The target is a SET domain-containing protein from Rhodobacterales. Its binding site is built largely from loops and helices and mixes aromatic and aliphatic surfaces with charged side chains.

Target sequence: MMMVRCYLAPSEIEGLGVFCHDDIARGDKVWRHDKMLDITFPESKLDSVEPHVKEFLERYSYPDINRPGYLILESDEGRFMNHSMYPNLDFADGIWGVALTDIPAGTELTCDYADFLTGVIHMQPPRHKVTAPSVTFS

The starting design is an 80-residue helical minibinder: PYYMYDVIRQGSPDLLARMAIQYFQRGLVRSMYRIAKRWYEEGEITREQFEKIRRLYEAIERNRGLPDEELLRKLLELLQ

Folding the sequences together gives this model.
Amino acid sequence: MMMVRCYLAPSEIEGLGVFCHDDIARGDKVWRHDKMLDITFPESKLDSVEPHVKEFLERYSYPDINRPGYLILESDEGRFMNHSMYPNLDFADGIWGVALTDIPAGTELTCDYADFLTGVIHMQPPRHKVTAPSVTFS
Amino acid sequence: PYYMYDVIRQGSPDLLARMAIQYFQRGLVRSMYRIAKRWYEEGEITREQFEKIRRLYEAIERNRGLPDEELLRKLLELLQ
Repeated sequence: MMMVRCYLAPSEIEGLGVFCHDDIARGDKVWRHDKMLDITFPESKLDSVEPHVKEFLERYSYPDINRPGYLILESDEGRFMNHSMYPNLDFADGIWGVALTDIPAGTELTCDYADFLTGVIHMQPPRHKVTAPSVTFS
Repeated sequence: PYYMYDVIRQGSPDLLARMAIQYFQRGLVRSMYRIAKRWYEEGEITREQFEKIRRLYEAIERNRGLPDEELLRKLLELLQ
């Protein structure tokens, strides 16, 4: 669940991306898992919905770390967040997505998907801190 | 969040193996395989992409009971 104002726009990475409306300061809490507003469902639900609903749920759900056999569907724009090897958000604690740097308004928000998989093993892929990119538009 | 569709199409071998282990740990590894198979049958992913998932699924099933770190090493070797 996004904790800041954001919007969807075409991404240079893939498809749609999530962009911040306002400047974000380094260390700001940008995202949080929300059990009340995000949907959790058992995998068996995939066999009892319309085919186009099944396709959507399969595309945009991921395993619930707390409930075996359950999937999570995020309810807001956060579901469109793209992966980057040089993310500007840090999800390593599993509860909060936190800004790694100051992020100017209009910047695409990105995560390293490996951050959601850190509970699996101690071997993590290389991660680089985000350097402030040169803004070519203003 | 991470999505299996994106990981299968664009993910590194490390990311793909980690995802497979998480599906296994959450009791969803068979769903991972069945969903990827349907995406392959529908032309959403390539044969090479599906074969990676099939090999991961079969390796996980053959190696039930291994510690997660050892399983990951085996899966990474399989994908190399």

All structures and outcomes described here are model predictions, and none comes from an experiment. Each variant is made from, and compared with, the best design so far, called the incumbent.

Mutating Arg38 to Lys gives a variant that ranks better and becomes the incumbent. In binder helix 3, either residue forms a salt bridge with target Glu58 while lying near the like-charged target Lys54. Binder Glu69 loses its packing against target His122, but the contacts do not explain the gain.

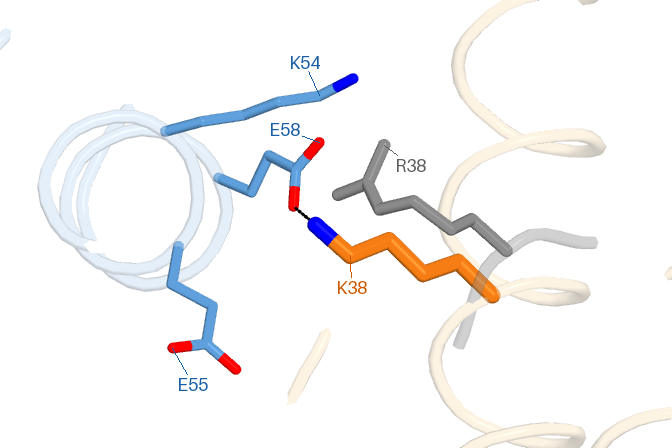
Arg38 to Lys beside target Lys54, Glu55 and Glu58, with the old side chain gray, the new one orange and target residues blue. Here and below, any dashes link polar atoms that lie close in one sampled model; the discussion ignores those that don't recur across predictions.

Tyr2 to Phe leaves predicted binding essentially unchanged, so the incumbent stays. In the binder's N-terminal loop, both rings rest against target Pro63, Tyr113, Phe116 and Leu117, which suggests that the hydroxyl adds little.

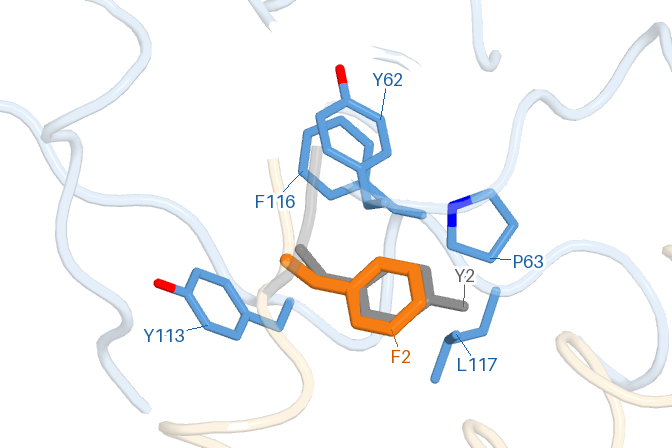
Tyr2 to Phe among target Tyr62, Pro63, Tyr113, Phe116 and Leu117.

Gln25 to Tyr ranks about the same and is not kept. This helix 2 position touches target Val120 with either side chain, and the larger ring finds no new partner.

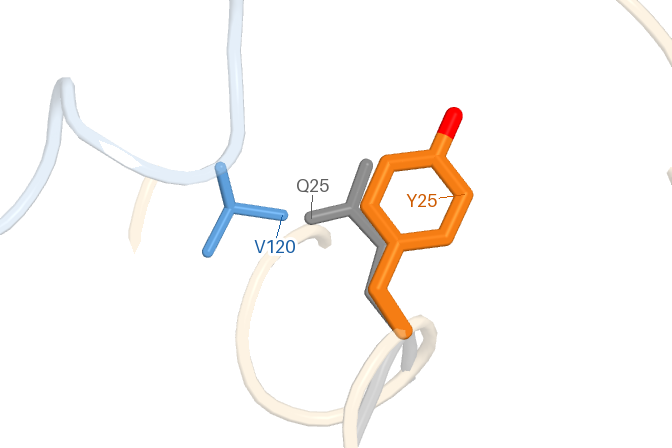
Gln25 to Tyr next to target Val120.

Together, Gln22 to Trp and Arg26 to Glu rank far worse. In the incumbent, binder Gln22 lies against target Leu117 and Val120, while binder Arg26 covers target Pro63 and Ile65 and hydrogen-bonds to the backbone of Ile65 and Gly69. The variant cannot be placed reliably on the target. Bulk at position 22 or negative charge at 26 could be responsible.

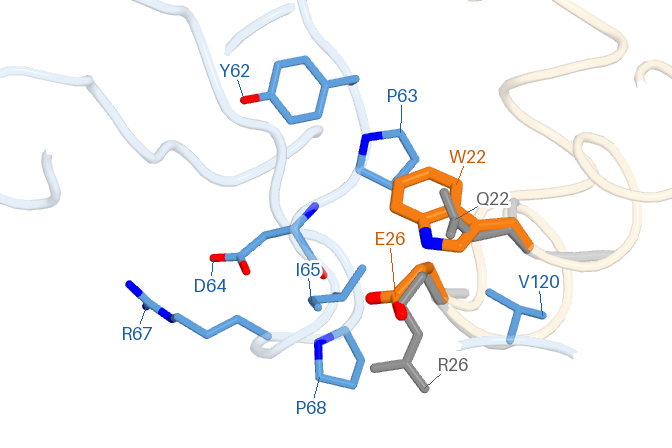
Gln22 to Trp and Arg26 to Glu, laid onto the earlier design's pose near target Pro63, Asp64, Ile65 and Val120.

Pairing Tyr2 to Phe with Arg26 to Ser is predicted to improve binding, and both are carried forward. Binder Phe2 keeps the old ring's partners and adds target Tyr62. Binder Ser26 gives up target Pro63 and Ile65 but retains the bond to Gly69, which joins backbone to backbone and needs no long side chain. Nearby, binder Leu15 gains target His83, and binder Arg18 and Ile21 reach target Val120 as Arg18 leaves Leu117. Since Phe2 alone was neutral, the benefit probably comes from the serine or the combination.

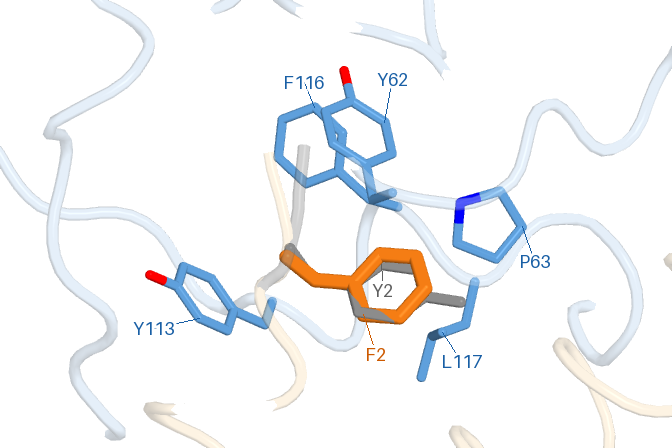
Tyr2 to Phe with target Tyr62, Pro63, Tyr113, Phe116 and Leu117.

With Ser26 to Ile and Trp39 to Asp, predicted binding is greatly reduced. Binder Ile26 touches target Pro63 but loses the bond to Gly69, and position 39 trades packing against target Glu58 for a salt bridge with Arg59. The binder shifts, drawing its Pro1 off target Tyr62 and Phe116 and its Phe2 off Tyr62. The new charge pair apparently cannot make up for these losses.

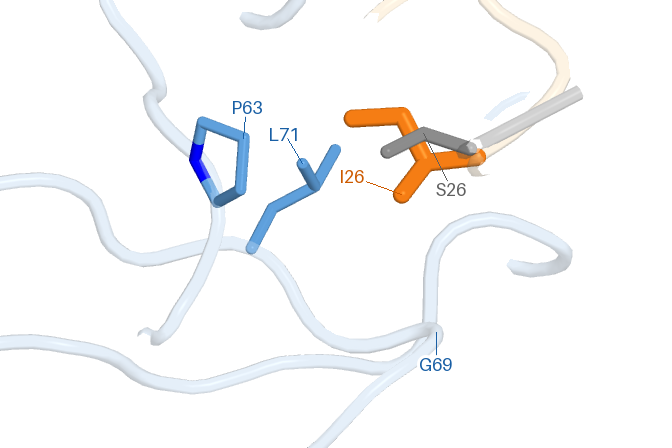
Ser26 to Ile near target Pro63, Gly69 and Leu71, with the old binder laid onto the new pose.

The variant carrying Pro1 to Tyr and Asp68 to Lys ranks worse. Proline nestles against target Tyr62, Glu74 and Phe116, whereas tyrosine meets Tyr113 instead. In helix 5, position 68 exchanges packing with target Met123 for a hydrogen bond to the Gly119 backbone, and binder Leu15 loses target His83. Lost packing at either mutated position could account for the decline.

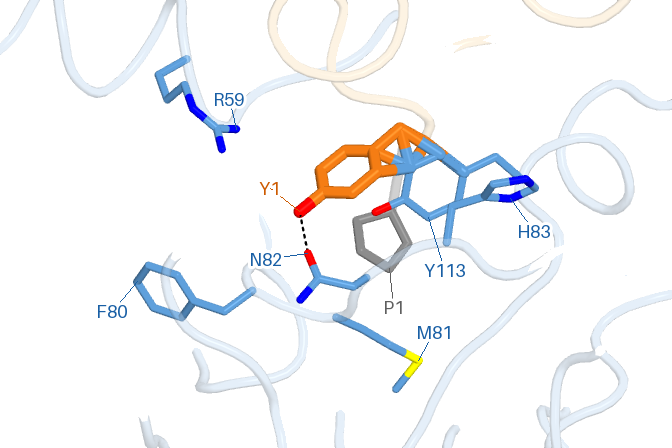
Pro1 to Tyr near target Phe80, Met81, His83 and Tyr113, with the old binder laid onto the new pose.

Phe2 to Ile plus Arg9 to Pro is predicted to impair binding severely. No dependable complex emerges. The mutations remove both the ring that lay among the target's Tyr62, Tyr113 and Phe116 and a salt bridge to target Glu14. Proline, lacking a backbone amide hydrogen, may also disrupt helix 1.

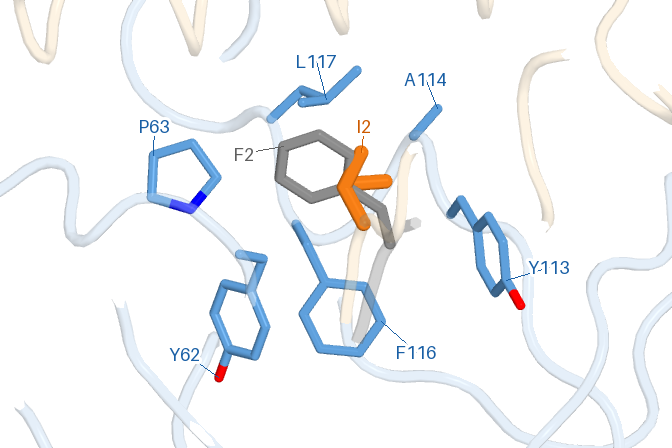
Phe2 to Ile among target Tyr62, Pro63, Tyr113, Ala114, Phe116 and Leu117.

Arg9 to Ser with Leu28 to Glu ranks far worse. Again the binder's placement is uncertain. Serine cannot form the salt bridge to target Glu14, and binder Leu28 had fitted against target Glu43, Pro63, Gly69 and Leu71. A carboxylate would plausibly suit that largely nonpolar patch poorly, especially beside another acid, though neither mutation is tested alone.

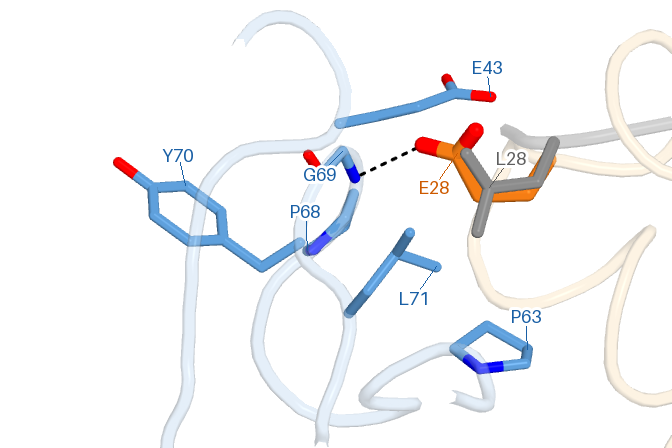
Leu28 to Glu beside target Glu43, Pro63, Gly69 and Leu71.

Combining Phe2 to Ile with Glu69 to Trp reduces predicted binding. Binder Ile2 holds on to target Phe116 and Leu117 but loses Tyr62, Pro63 and Tyr113. Binder Glu69 only grazed target Met123, and tryptophan merely brushes Met123 and Gln124. The missing ring at position 2 seems the likelier cause, although the pairing leaves this open.

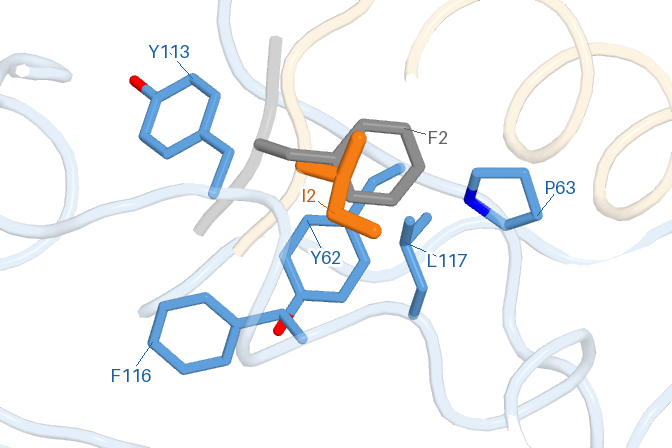
Phe2 to Ile with target Tyr62, Pro63, Tyr113, Phe116 and Leu117.

Changing Gln25 to Met and Lys38 to Met is predicted to impair binding. Binder Gln25, which in this incumbent hydrogen-bonds to the backbone of target Gly119, gives way to a side chain that just skims Ile65. Binder Met38 still contacts target Glu58 but cannot pair with its charge. Either lost polar interaction may matter, as may binder Phe2 leaving target Pro63 and binder Ile21 leaving target Val120.

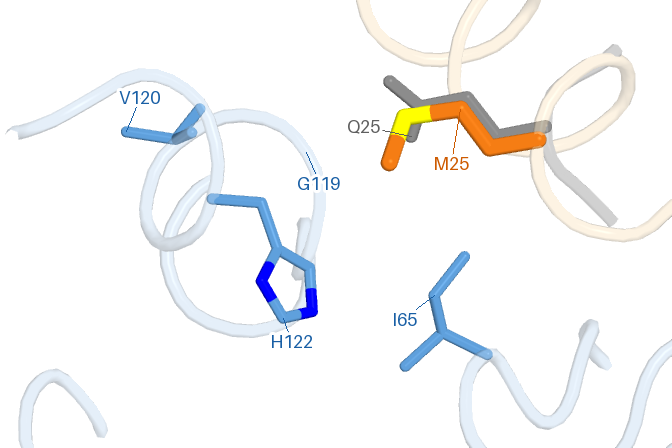
Gln25 to Met near target Ile65, Gly119, Val120 and His122.

Tyr3 to Met with Gln22 to Asn ranks better, giving a new incumbent. Binder Tyr3 lay along target Tyr60, Ser61, Tyr62 and Arg79, bonding to the Arg79 backbone. Methionine keeps Tyr60 and reaches Phe80, Asn82 and Tyr113 instead. The shorter Asn22 retains target Leu117 but drops Ile65 and hydrogen bonds to the Thr118 and Gly119 backbone. Binder Pro1 swaps target Tyr62 for Trp31 and Phe91, while binder Asp6 loses its salt bridge to target Arg59. Better nonpolar seating of the N-terminus may outweigh the polar losses, but neither mutation can be credited alone.

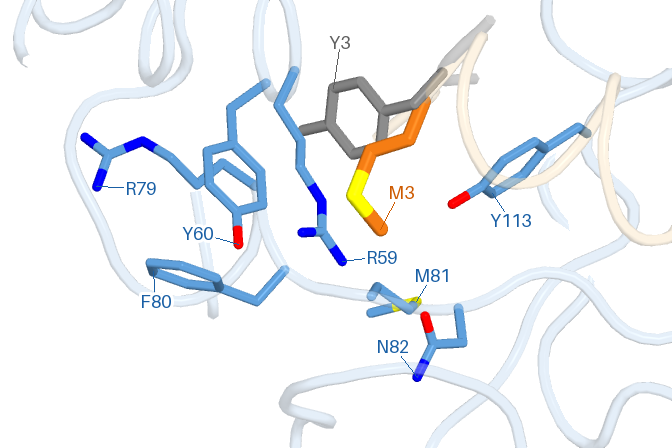
Tyr3 to Met among target Tyr60, Arg79, Phe80, Asn82 and Tyr113.

When Ile21 to Asn joins Leu72 to Phe, predicted binding is sharply reduced. Binder Ile21 sat against target Ile121 and Met123, whereas asparagine makes only glancing contact with Val120. Position 72 touches target Met123 either way. The loss of hydrophobic contact at 21 is the more visible explanation, though the larger ring at 72 might also contribute.

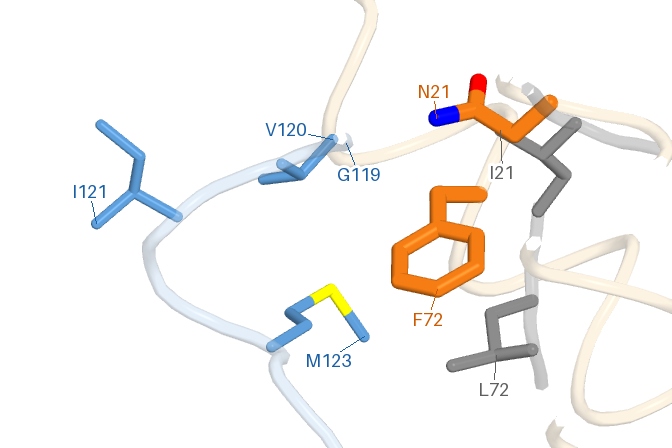
Ile21 to Asn and Leu72 to Phe beside target Gly119, Val120, Ile121 and Met123.

A variant with Pro1 to Glu and Ser26 to Glu ranks far worse. It yields no trustworthy bound arrangement. Binder Pro1 had been surrounded by target Trp31, Met81, Phe91 and Phe116, and binder Ser26 sat against target Pro63 and Gly69. Burying a charge in either place is probably costly.

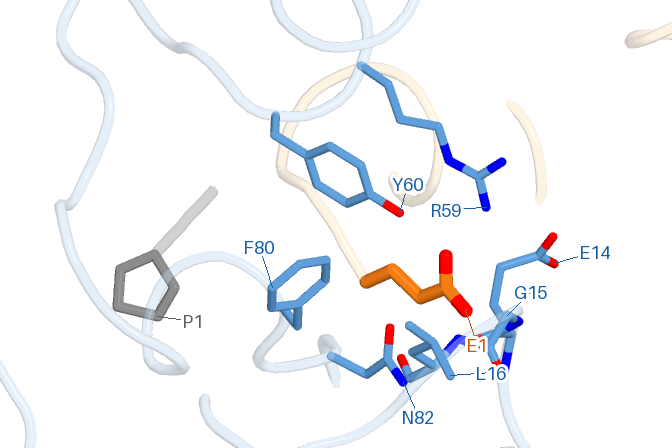
Pro1 to Glu, laid onto the earlier design's pose near target Glu14, Arg59, Tyr60 and Phe80.

With Tyr5 to Gln and Ser31 to Thr, predicted binding is improved, and both mutations are kept. In helix 1, Gln5 gives up contact with target Glu14 but adds a hydrogen bond to its packing against target Arg59, and binder Asp6 regains its salt bridge to that arginine. Binder Thr31 touches and hydrogen-bonds to target Glu43 just as serine did. The polar network around Arg59 is a plausible source of the gain, but threonine may share in it.

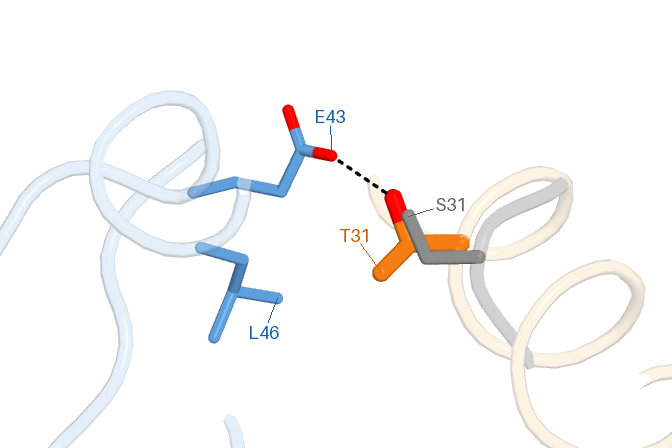
Ser31 to Thr beside target Glu43 and Leu46.

Gln25 to Trp ranks worse, and the incumbent stands. Glutamine rested against target Val120, while tryptophan finds no lasting contact. Because tyrosine was tolerated here in an earlier incumbent, the difficulty may be the indole's particular size or shape.

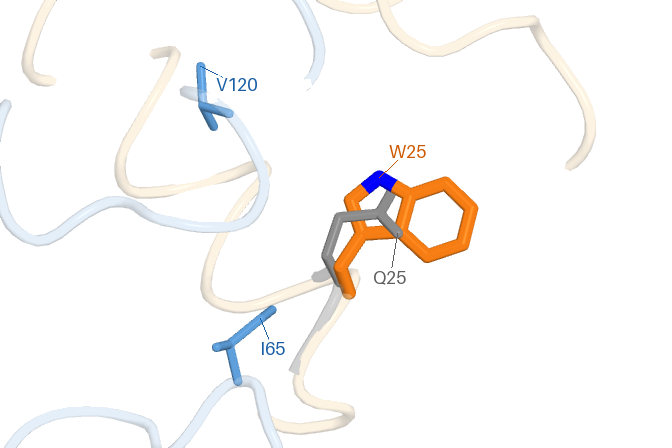
Gln25 to Trp near target Ile65 and Val120.

The best design overall ranks far better than the start and has a confidently predicted interface. It carries Tyr2 to Phe, Tyr3 to Met, Tyr5 to Gln, Gln22 to Asn, Arg26 to Ser, Ser31 to Thr and Arg38 to Lys.

Final sequence: PFMMQDVIRQGSPDLLARMAINYFQSGLVRTMYRIAKKWYEEGEITREQFEKIRRLYEAIERNRGLPDEELLRKLLELLQ

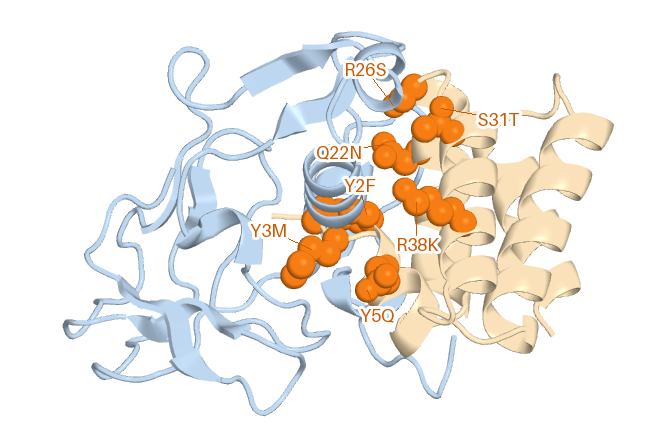
The whole final complex, with the target pale blue, the binder pale orange and side chains that differ from the start as orange spheres.

The predictions favor a binder with a nonpolar N-terminus: compact Pro1 against target Trp31, Met81, Phe91 and Phe116, an aromatic ring at position 2 against target Tyr113 and Leu117, and flexible Met3 against target Tyr60 and Phe80. They also favor aliphatic side chains at binder positions 21 and 28, facing target Met123 and Leu71 respectively, modest amides at 22 and 25, and a small residue at 26 that preserves the backbone bond to target Gly69. Polar pairs complete the modelled interface, with binder Gln5 and Asp6 meeting target Arg59, binder Arg9 meeting target Glu14, binder Thr31 meeting target Glu43, and binder Lys38 and Trp39 meeting target Glu58. The changes to avoid, mostly inferred from paired mutations, are acids at binder positions 1, 26, 28 and 39, proline within helix 1, loss of the ring at 2, a polar residue at 21, and tryptophan at 22 or 25.